Interviewer: The chemical problem at this site is how to cover hydrophobic side chains that lie among charged ones and stretches of open backbone. Our target is a 2,4'-dihydroxyacetophenone dioxygenase family protein from Nonomuraea.

Target sequence: MHSSAQEELYLTASKVPWVPQGDGIYFKPLRINRRAGSWINLLKVQRAGRVNRHRHLGPVEAYVLEGSWRYLERDWVAKAGDFVFEADNDIHTLEVVGDAEMITLFSIHGPFEYLDDRDNIIGTETADSKLDRYVRHCEQFGIELAPIIF

Starting minibinder: MSRRARFKAVMRTIRRTLLALRRRGELGNLGYLGAFAFYALKKLFPSLTDEEVDDFIEEFFAYDSDDDEDFEDFLDDAYDRLARRDRRNR

Predicted starting complex, target first:
Amino acid sequence: MHSSAQEELYLTASKVPWVPQGDGIYFKPLRINRRAGSWINLLKVQRAGRVNRHRHLGPVEAYVLEGSWRYLERDWVAKAGDFVFEADNDIHTLEVVGDAEMITLFSIHGPFEYLDDRDNIIGTETADSKLDRYVRHCEQFGIELAPIIF
Amino acid sequence: MSRRARFKAVMRTIRRTLLALRRRGELGNLGYLGAFAFYALKKLFPSLTDEEVDDFIEEFFAYDSDDDEDFEDFLDDAYDRLARRDRRNR
């Protein structure tokens, strides 16, 4: 039985775990849309943390819930209450600024690729890889699966 | 971790979620458990057809025993059947 008919979701975010992504980065998945290759998550990055240089193959929307961060490639700082939109194929490096961790809601429309300093692809994240990380985390810690595939 | 162990671990997680929803009377939204099962089965057994995966999911959700040892035996038998079919379909 495979359902693609889920048309709405009400979800209490505290029932979804923070899943480690590595390097002081955690995500809380709220929606995984496998068919579109898109996902929505909260992202938490530790104080003084960084999401290394990467390229998004599709657009990204973000709304900052806590803390502040910047892209090293841009001249603005995103802080709580700010909205950010990035078009497809944008390359950026996220850095937490200030004295606290950041939490931001991200809607991500397509894979992203970590890049070295010569723009070689050294890692990839997709809706499926995020789903795999979430499922593995839940099985490891005995956590109930939330209704996030739709 | 072996494919068998991973299969059993993820299916235990799905069953635990199912049983929790039953206890709370929240079975009206089980489509998402089917989606997780479908994802896990296609990942573990990539040569199974969608119908073969759906048929097993129906069997799994219909499994009606509260004996943990019987459930573990069911999972081992299920793994053997699915792995055999996956190999045959290649």

How do the two meet?

Designer: The binder's first two helices lie against the target's C-terminal helix and the loop after it, while its third helix reaches the target's N-terminus. All structures and outcomes here are computed, with each verdict resting on a prediction's score and none on an experiment.

Interviewer: Each mutant is made from the baseline, the best binder so far. What does T17L/Y39E do?

Designer: It scores far below the start, with no reliable placement on the target. In the binder's first helix, Thr17 hydrogen-bonds to the backbone of target Leu145, and in its second, Tyr39 rests on target Arg34 and Leu131. Losing a hydroxyl or replacing a ring with an acid could each be responsible.

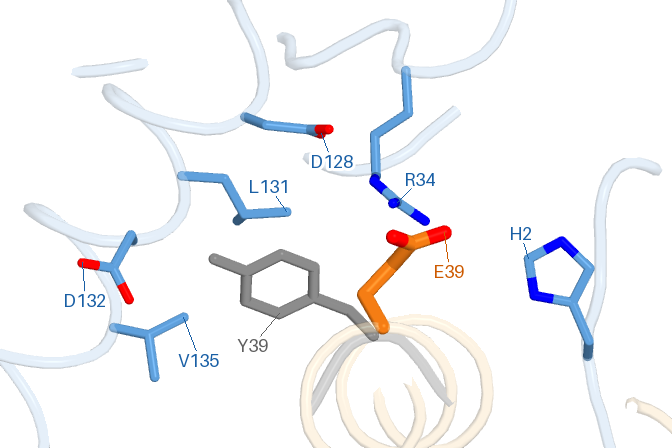
Y39E near target Arg34, Asp128, Leu131 and Asp132, with the old side chain gray, the new one orange and target residues blue. Here and below, any dashes link polar atoms that lie close in one sampled model; only those that persist from model to model count as bonds in the text.

Interviewer: And Y32I?

Designer: Predicted affinity is much lower. Binder Tyr32, in the second helix, lies against target Ala146 and Pro147. With isoleucine the complex becomes uncertain, which suggests that a short, branched side chain cannot replace a flat ring against that proline.

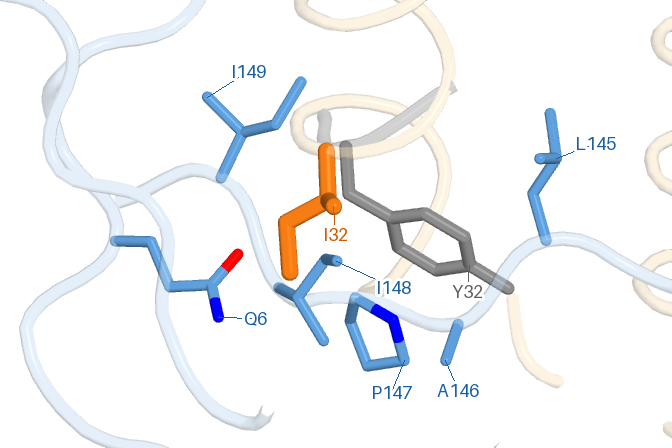
Y32I beside target Ala146 and Pro147.

Interviewer: What about T17N/N29D/D54N/F61Y?

Designer: That is a far poorer predicted binder, lacking a dependable pose. It alters two binder residues that hydrogen-bond to target backbone, Thr17 at Leu145 and Asp54 at His2. Binder Asn29 and Phe61 contribute little contact, but no single mutation can be blamed.

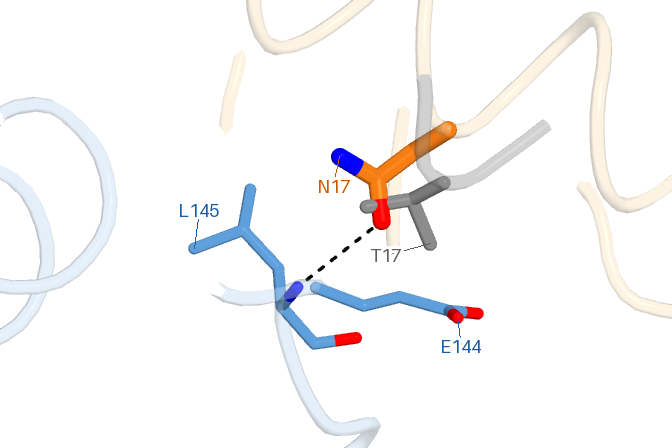
T17N beside target Glu144 and Leu145.

Interviewer: How does G34F/F36D fare?

Designer: It is predicted to impair binding severely, and no clear pose emerges. Binder Phe36 nestles among target Leu131, Tyr134, Val135, Leu145 and Ile149, where burying a carboxylate should be costly. Binder Gly34 has no lasting contact, though added bulk there might also hurt.

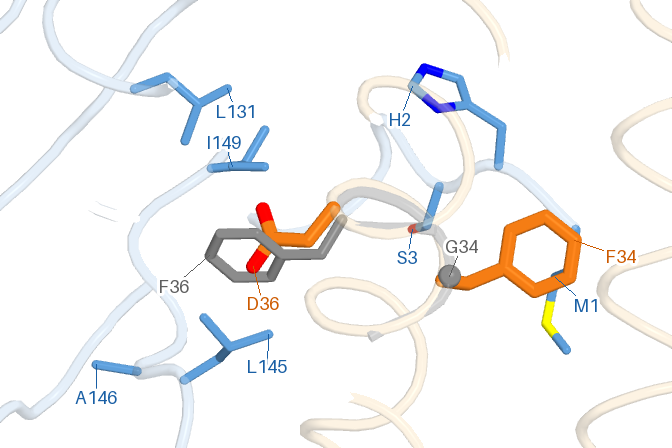
G34F/F36D with target His2, Leu131, Leu145 and Ile149.

Interviewer: R16L/G34L?

Designer: It is greatly inferior by the score, and its position is unresolved. Binder Arg16 leans on target Gly142 from the first helix. Leucine removes its charge and reach, while a second leucine fills the space beside binder position 34. Either could matter.

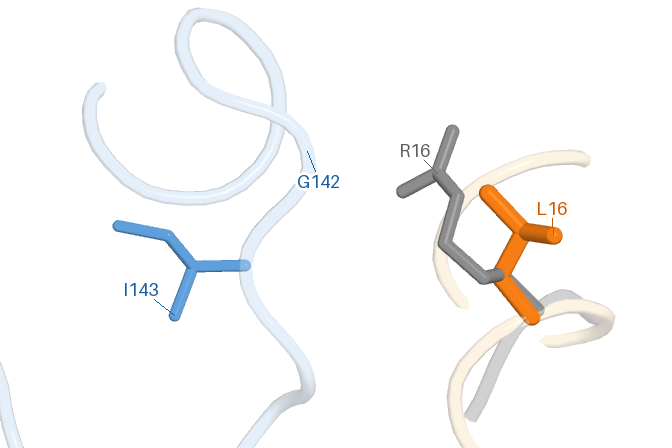
R16L near target Gly142 and Ile143.

Interviewer: What happens with N29G/A35D/K43L/I57V?

Designer: The mutant scores well below the baseline and finds no convincing pose. It gives up the salt bridge from binder Lys43 to target Asp132, and puts an acid where binder Ala35 meets target Ile149. Loop and third-helix mutations come along too, so the cause stays open.

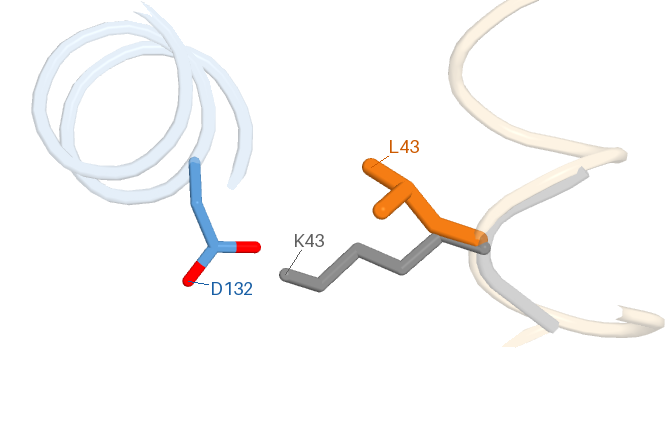
K43L beside target Asp132.

Interviewer: And A35D/Y39F?

Designer: Predicted affinity is higher, and this becomes the baseline. Binder Phe39 keeps the tyrosine's contacts with target Arg34 and Leu131 and adds Asp128 and Asp132. Binder Asp35 still touches target Ile149, and binder Leu33 now reaches target Leu145. Perhaps the ring settles more closely without its hydroxyl, but the two mutations share the credit.

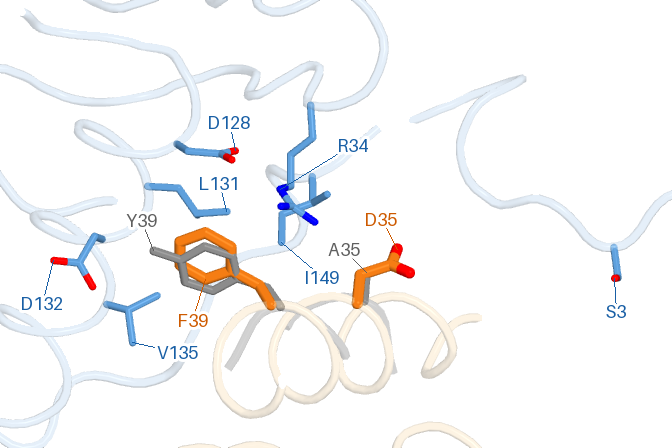
A35D/Y39F among target Arg34, Asp128, Leu131, Asp132 and Ile149.

Interviewer: What does R16E do?

Designer: It scores far below the new baseline, with no trustworthy pose. Binder Arg16 only grazes target Gly142, so contacts hardly explain this. One inference is that reversing the charge is unfavorable near a stretch carrying target Glu139 and Glu144.

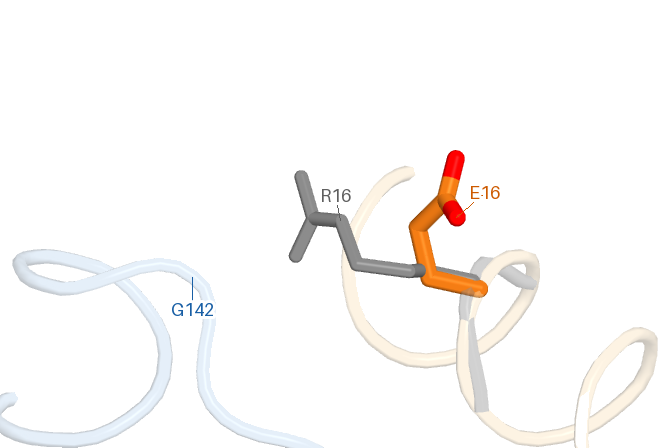
R16E near target Gly142.

Interviewer: How about R16K/L33Y/F38Y/F39Q?

Designer: It is a much poorer predicted binder, and cannot be placed reliably. Binder position 16 stays positive and position 38 stays aromatic. However, glutamine removes the ring covering target Arg34 and Leu131, and tyrosine enlarges the binder leucine touching target Leu145. Those are plausible causes, though neither is isolated.

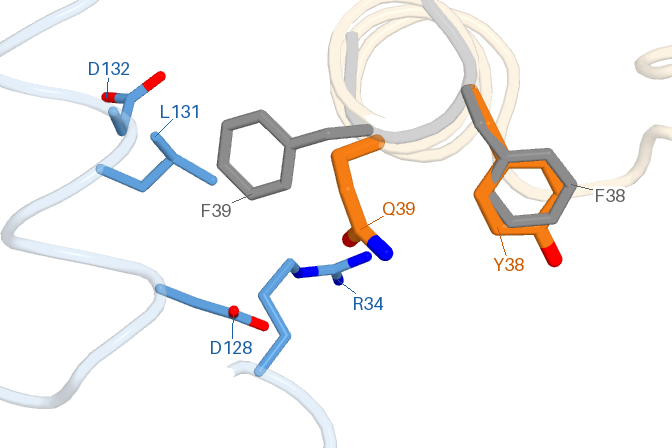
F38Y/F39Q near target Arg34, Asp128, Leu131 and Asp132.

Interviewer: A9K/R24V/N29E/F36W?

Designer: Predicted affinity is sharply lower, and the pose is uncertain. Valine cannot keep the salt bridge between binder Arg24 and target Glu144, and tryptophan may be too large for the hydrophobic patch around binder Phe36. Binder Ala9 and Asn29 only brush the target.

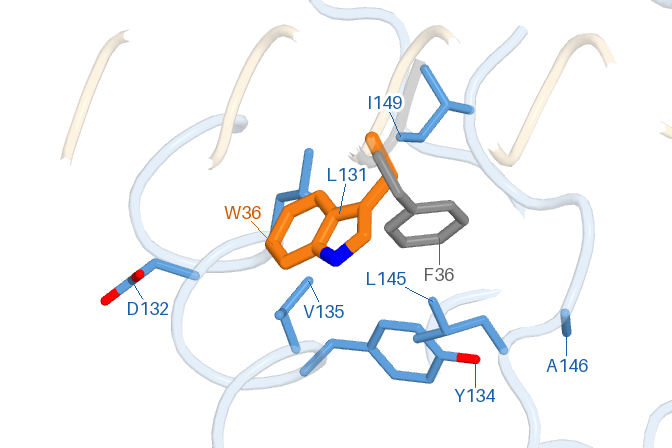
F36W among target Leu131, Tyr134, Val135, Leu145 and Ile149.

Interviewer: What of K43Y?

Designer: This is predicted to impair binding greatly, leaving no settled pose. Binder Lys43 lies along target Asp132 and pairs with its charge, despite target Arg136 nearby. A rigid, neutral ring probably suits that charged edge less well than a slender, flexible cation.

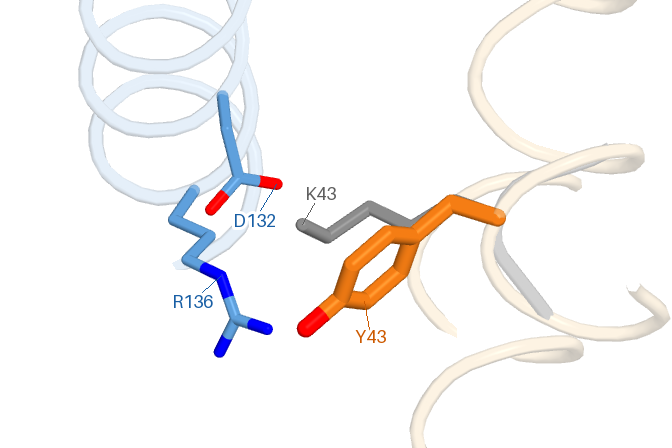
K43Y beside target Asp132 and Arg136.

Interviewer: And T17V/K43Y?

Designer: It is far inferior by the score, again without a clear pose. Valine mimics the shape of binder Thr17 but has no hydroxyl to offer the backbone of target Leu145. Since K43Y alone already causes a large drop, we learn little about the valine.

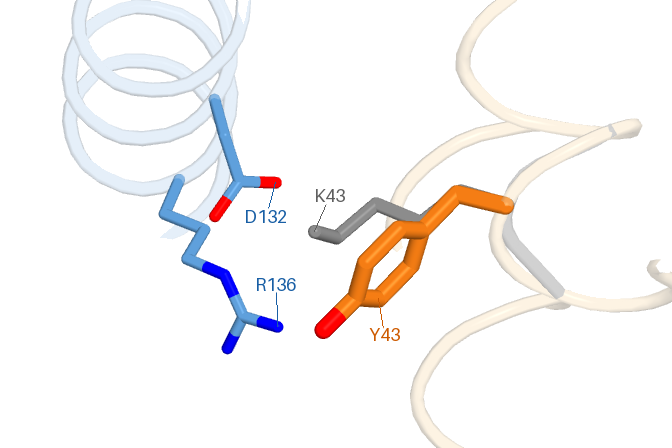
K43Y with target Asp132 and Arg136.

Interviewer: How does F36Y/K43L/V53I/D80R come out?

Designer: It scores below the baseline, and the binder adopts a different pose. Binder Tyr36 leaves the hydrophobic patch for target Pro111, Phe112, Ile121 and Thr124, and hydrogen-bonds to target Glu113. Binder Leu43 trades target Asp132 for Leu57. Binder positions 53 and 80 make no stable contact, and which mutation drives the move is unclear.

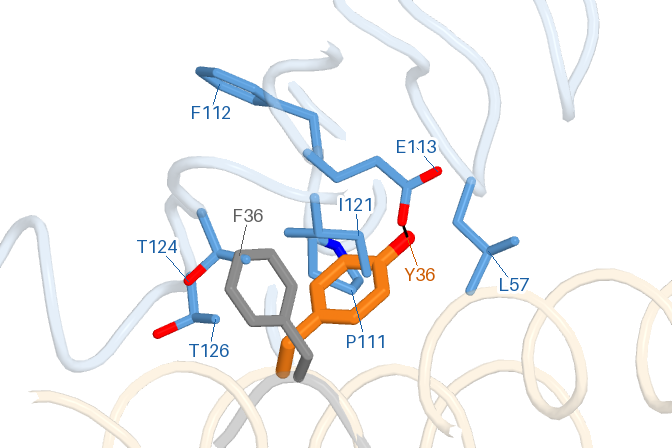
F36Y with target Pro111, Phe112, Glu113, Ile121 and Thr124.

Interviewer: R6Q/Y32D/F38S/K43R?

Designer: Predicted affinity is far lower, with no credible pose. In the baseline, binder Tyr32 covers target Ala146 and Pro147 and hydrogen-bonds to the backbone of Leu145. Losing that ring is a likely cost, as with Y32I. Removing the positive charge of binder Arg6 near target Arg136 and keeping one at binder position 43 do not rescue the combination.

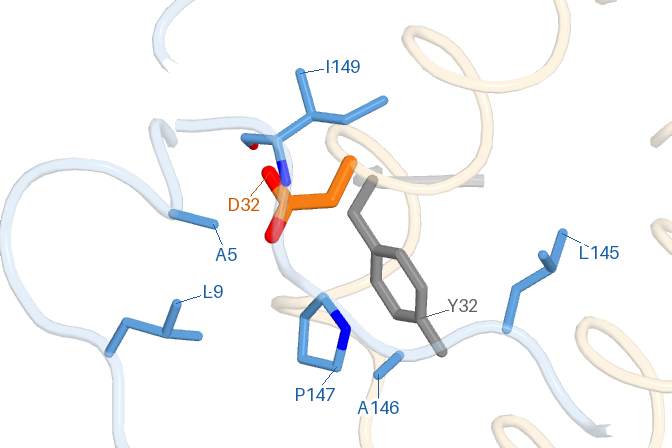
Y32D near target Leu145, Ala146 and Pro147.

Interviewer: What about L21I/K43Y?

Designer: It is a far poorer predicted binder, and its placement is unreliable. Binder Leu21 has no persistent contact with the target. The tyrosine replacing the lysine at target Asp132 could account for the whole drop.

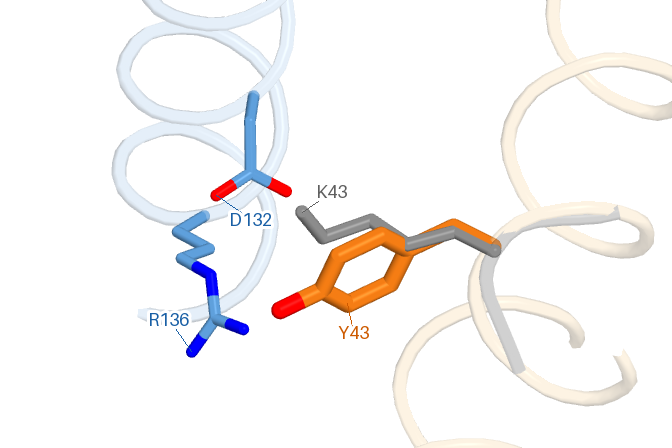
K43Y near target Asp132 and Arg136.

Interviewer: And T13L/L21H/F36Y/S65D?

Designer: This is predicted to improve binding, so it becomes the baseline. Binder Leu13 keeps the threonine's contacts with target Glu139 and Leu145 and adds Cys138. Binder Tyr36 stays on the hydrophobic patch this time, giving up target Leu131 but hydrogen-bonding to the backbone of Ala146. Binder His21 and Asp65 have no steady partners on the target.

Elsewhere, binder Asp54 packs against target His2, while binder Leu33 leaves target Leu145. Binder Lys43 loses both its salt bridge and its proximity to target Arg136, so that bridge appears dispensable here. Fuller packing and the new hydrogen bond may explain the gain, but neither is tested separately.

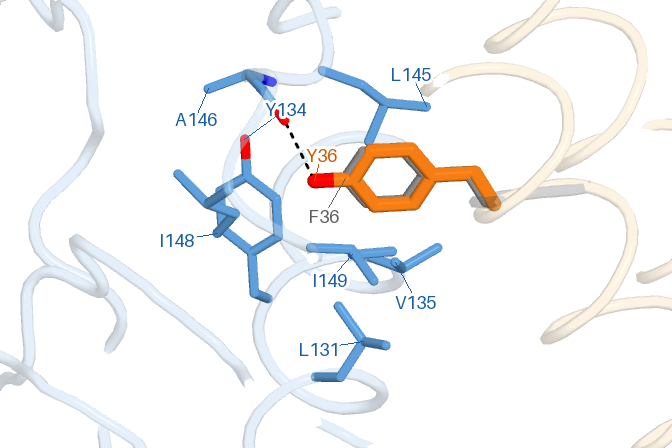
F36Y among target Tyr134, Val135, Leu145, Ala146 and Ile149.

Interviewer: What does R24M/Y32L/D35I/K43F do?

Designer: It scores far below that baseline and has no dependable pose. Hydrophobic replacements remove the binder's salt bridge to target Glu144, its Tyr32 hydrogen bond to target Leu145, and its Asp35 hydrogen bonds to target His2 and Ser4. Another ring also replaces the lysine at target Asp132. Together these probably strip away too much polar complementarity.

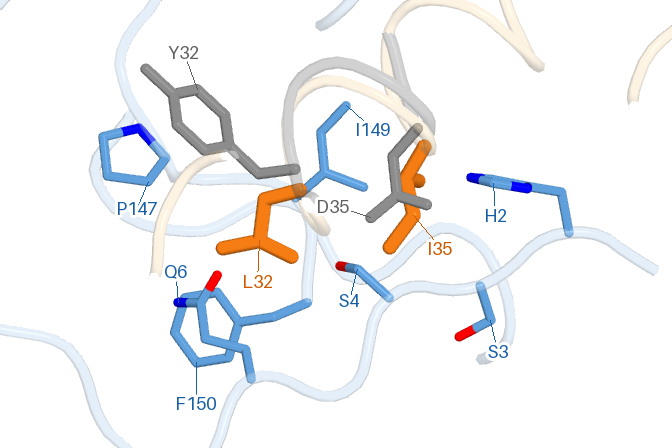
Y32L/D35I near target His2, Ser4, Pro147 and Ile149.

Interviewer: And V53A?

Designer: It is superior by the score and is carried forward. Neither valine nor alanine at this third-helix position steadily touches the target, although binder Tyr32 gains contact with target Ile149. Alanine favors helices and might let the binder settle differently, but the contacts do not establish why it helps.

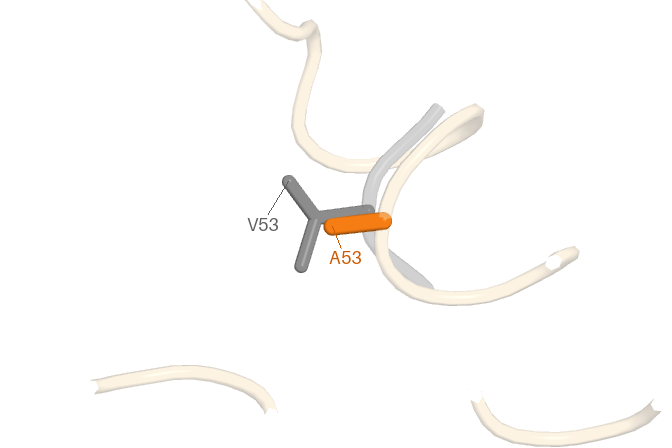
V53A in the binder, with no target residue close enough to be drawn.

Interviewer: Which design is best overall?

Designer: That one, carrying T13L/L21H/A35D/F36Y/Y39F/V53A/S65D. Its predicted affinity is far higher than the start's, and its interface is modelled with confidence.

Final sequence: MSRRARFKAVMRLIRRTLLAHRRRGELGNLGYLGDYAFFALKKLFPSLTDEEADDFIEEFFAYDDDDDEDFEDFLDDAYDRLARRDRRNR

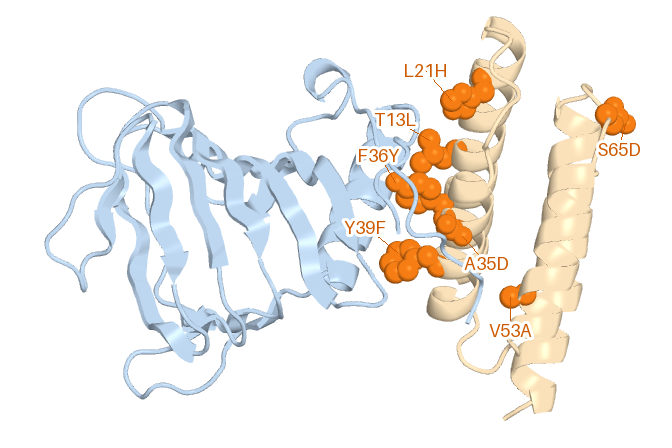
The final complex, with the target pale blue, the binder pale orange and side chains that differ from the start as orange spheres.

Interviewer: So what does this target want from a binder?

Designer: The predictions favor aromatic rings along the second helix: Tyr32 against target Pro147, Tyr36 on the patch formed by target Tyr134, Val135, Leu145 and Ile149, and Phe39 over target Arg34 and Leu131. Binder Leu13 extends that packing to target Cys138.

Around this, they favor polar partners for exposed backbone, with binder Arg16 at target Gly142, Thr17 and Tyr32 at target Leu145, and Tyr36 at target Ala146. Binder Arg24 pairs with target Glu144, Asp35 and Asp54 engage target His2, and Lys43 lies along target Asp132. Away from the interface, alanine is preferred to valine at binder position 53.

The clearest things to avoid, each tested alone, are isoleucine at binder position 32, glutamate at 16 and tyrosine at 43. Less certainly, because they come only in combinations, the predictions disfavor acids in place of the rings and hydrophobic replacements for the polar partners.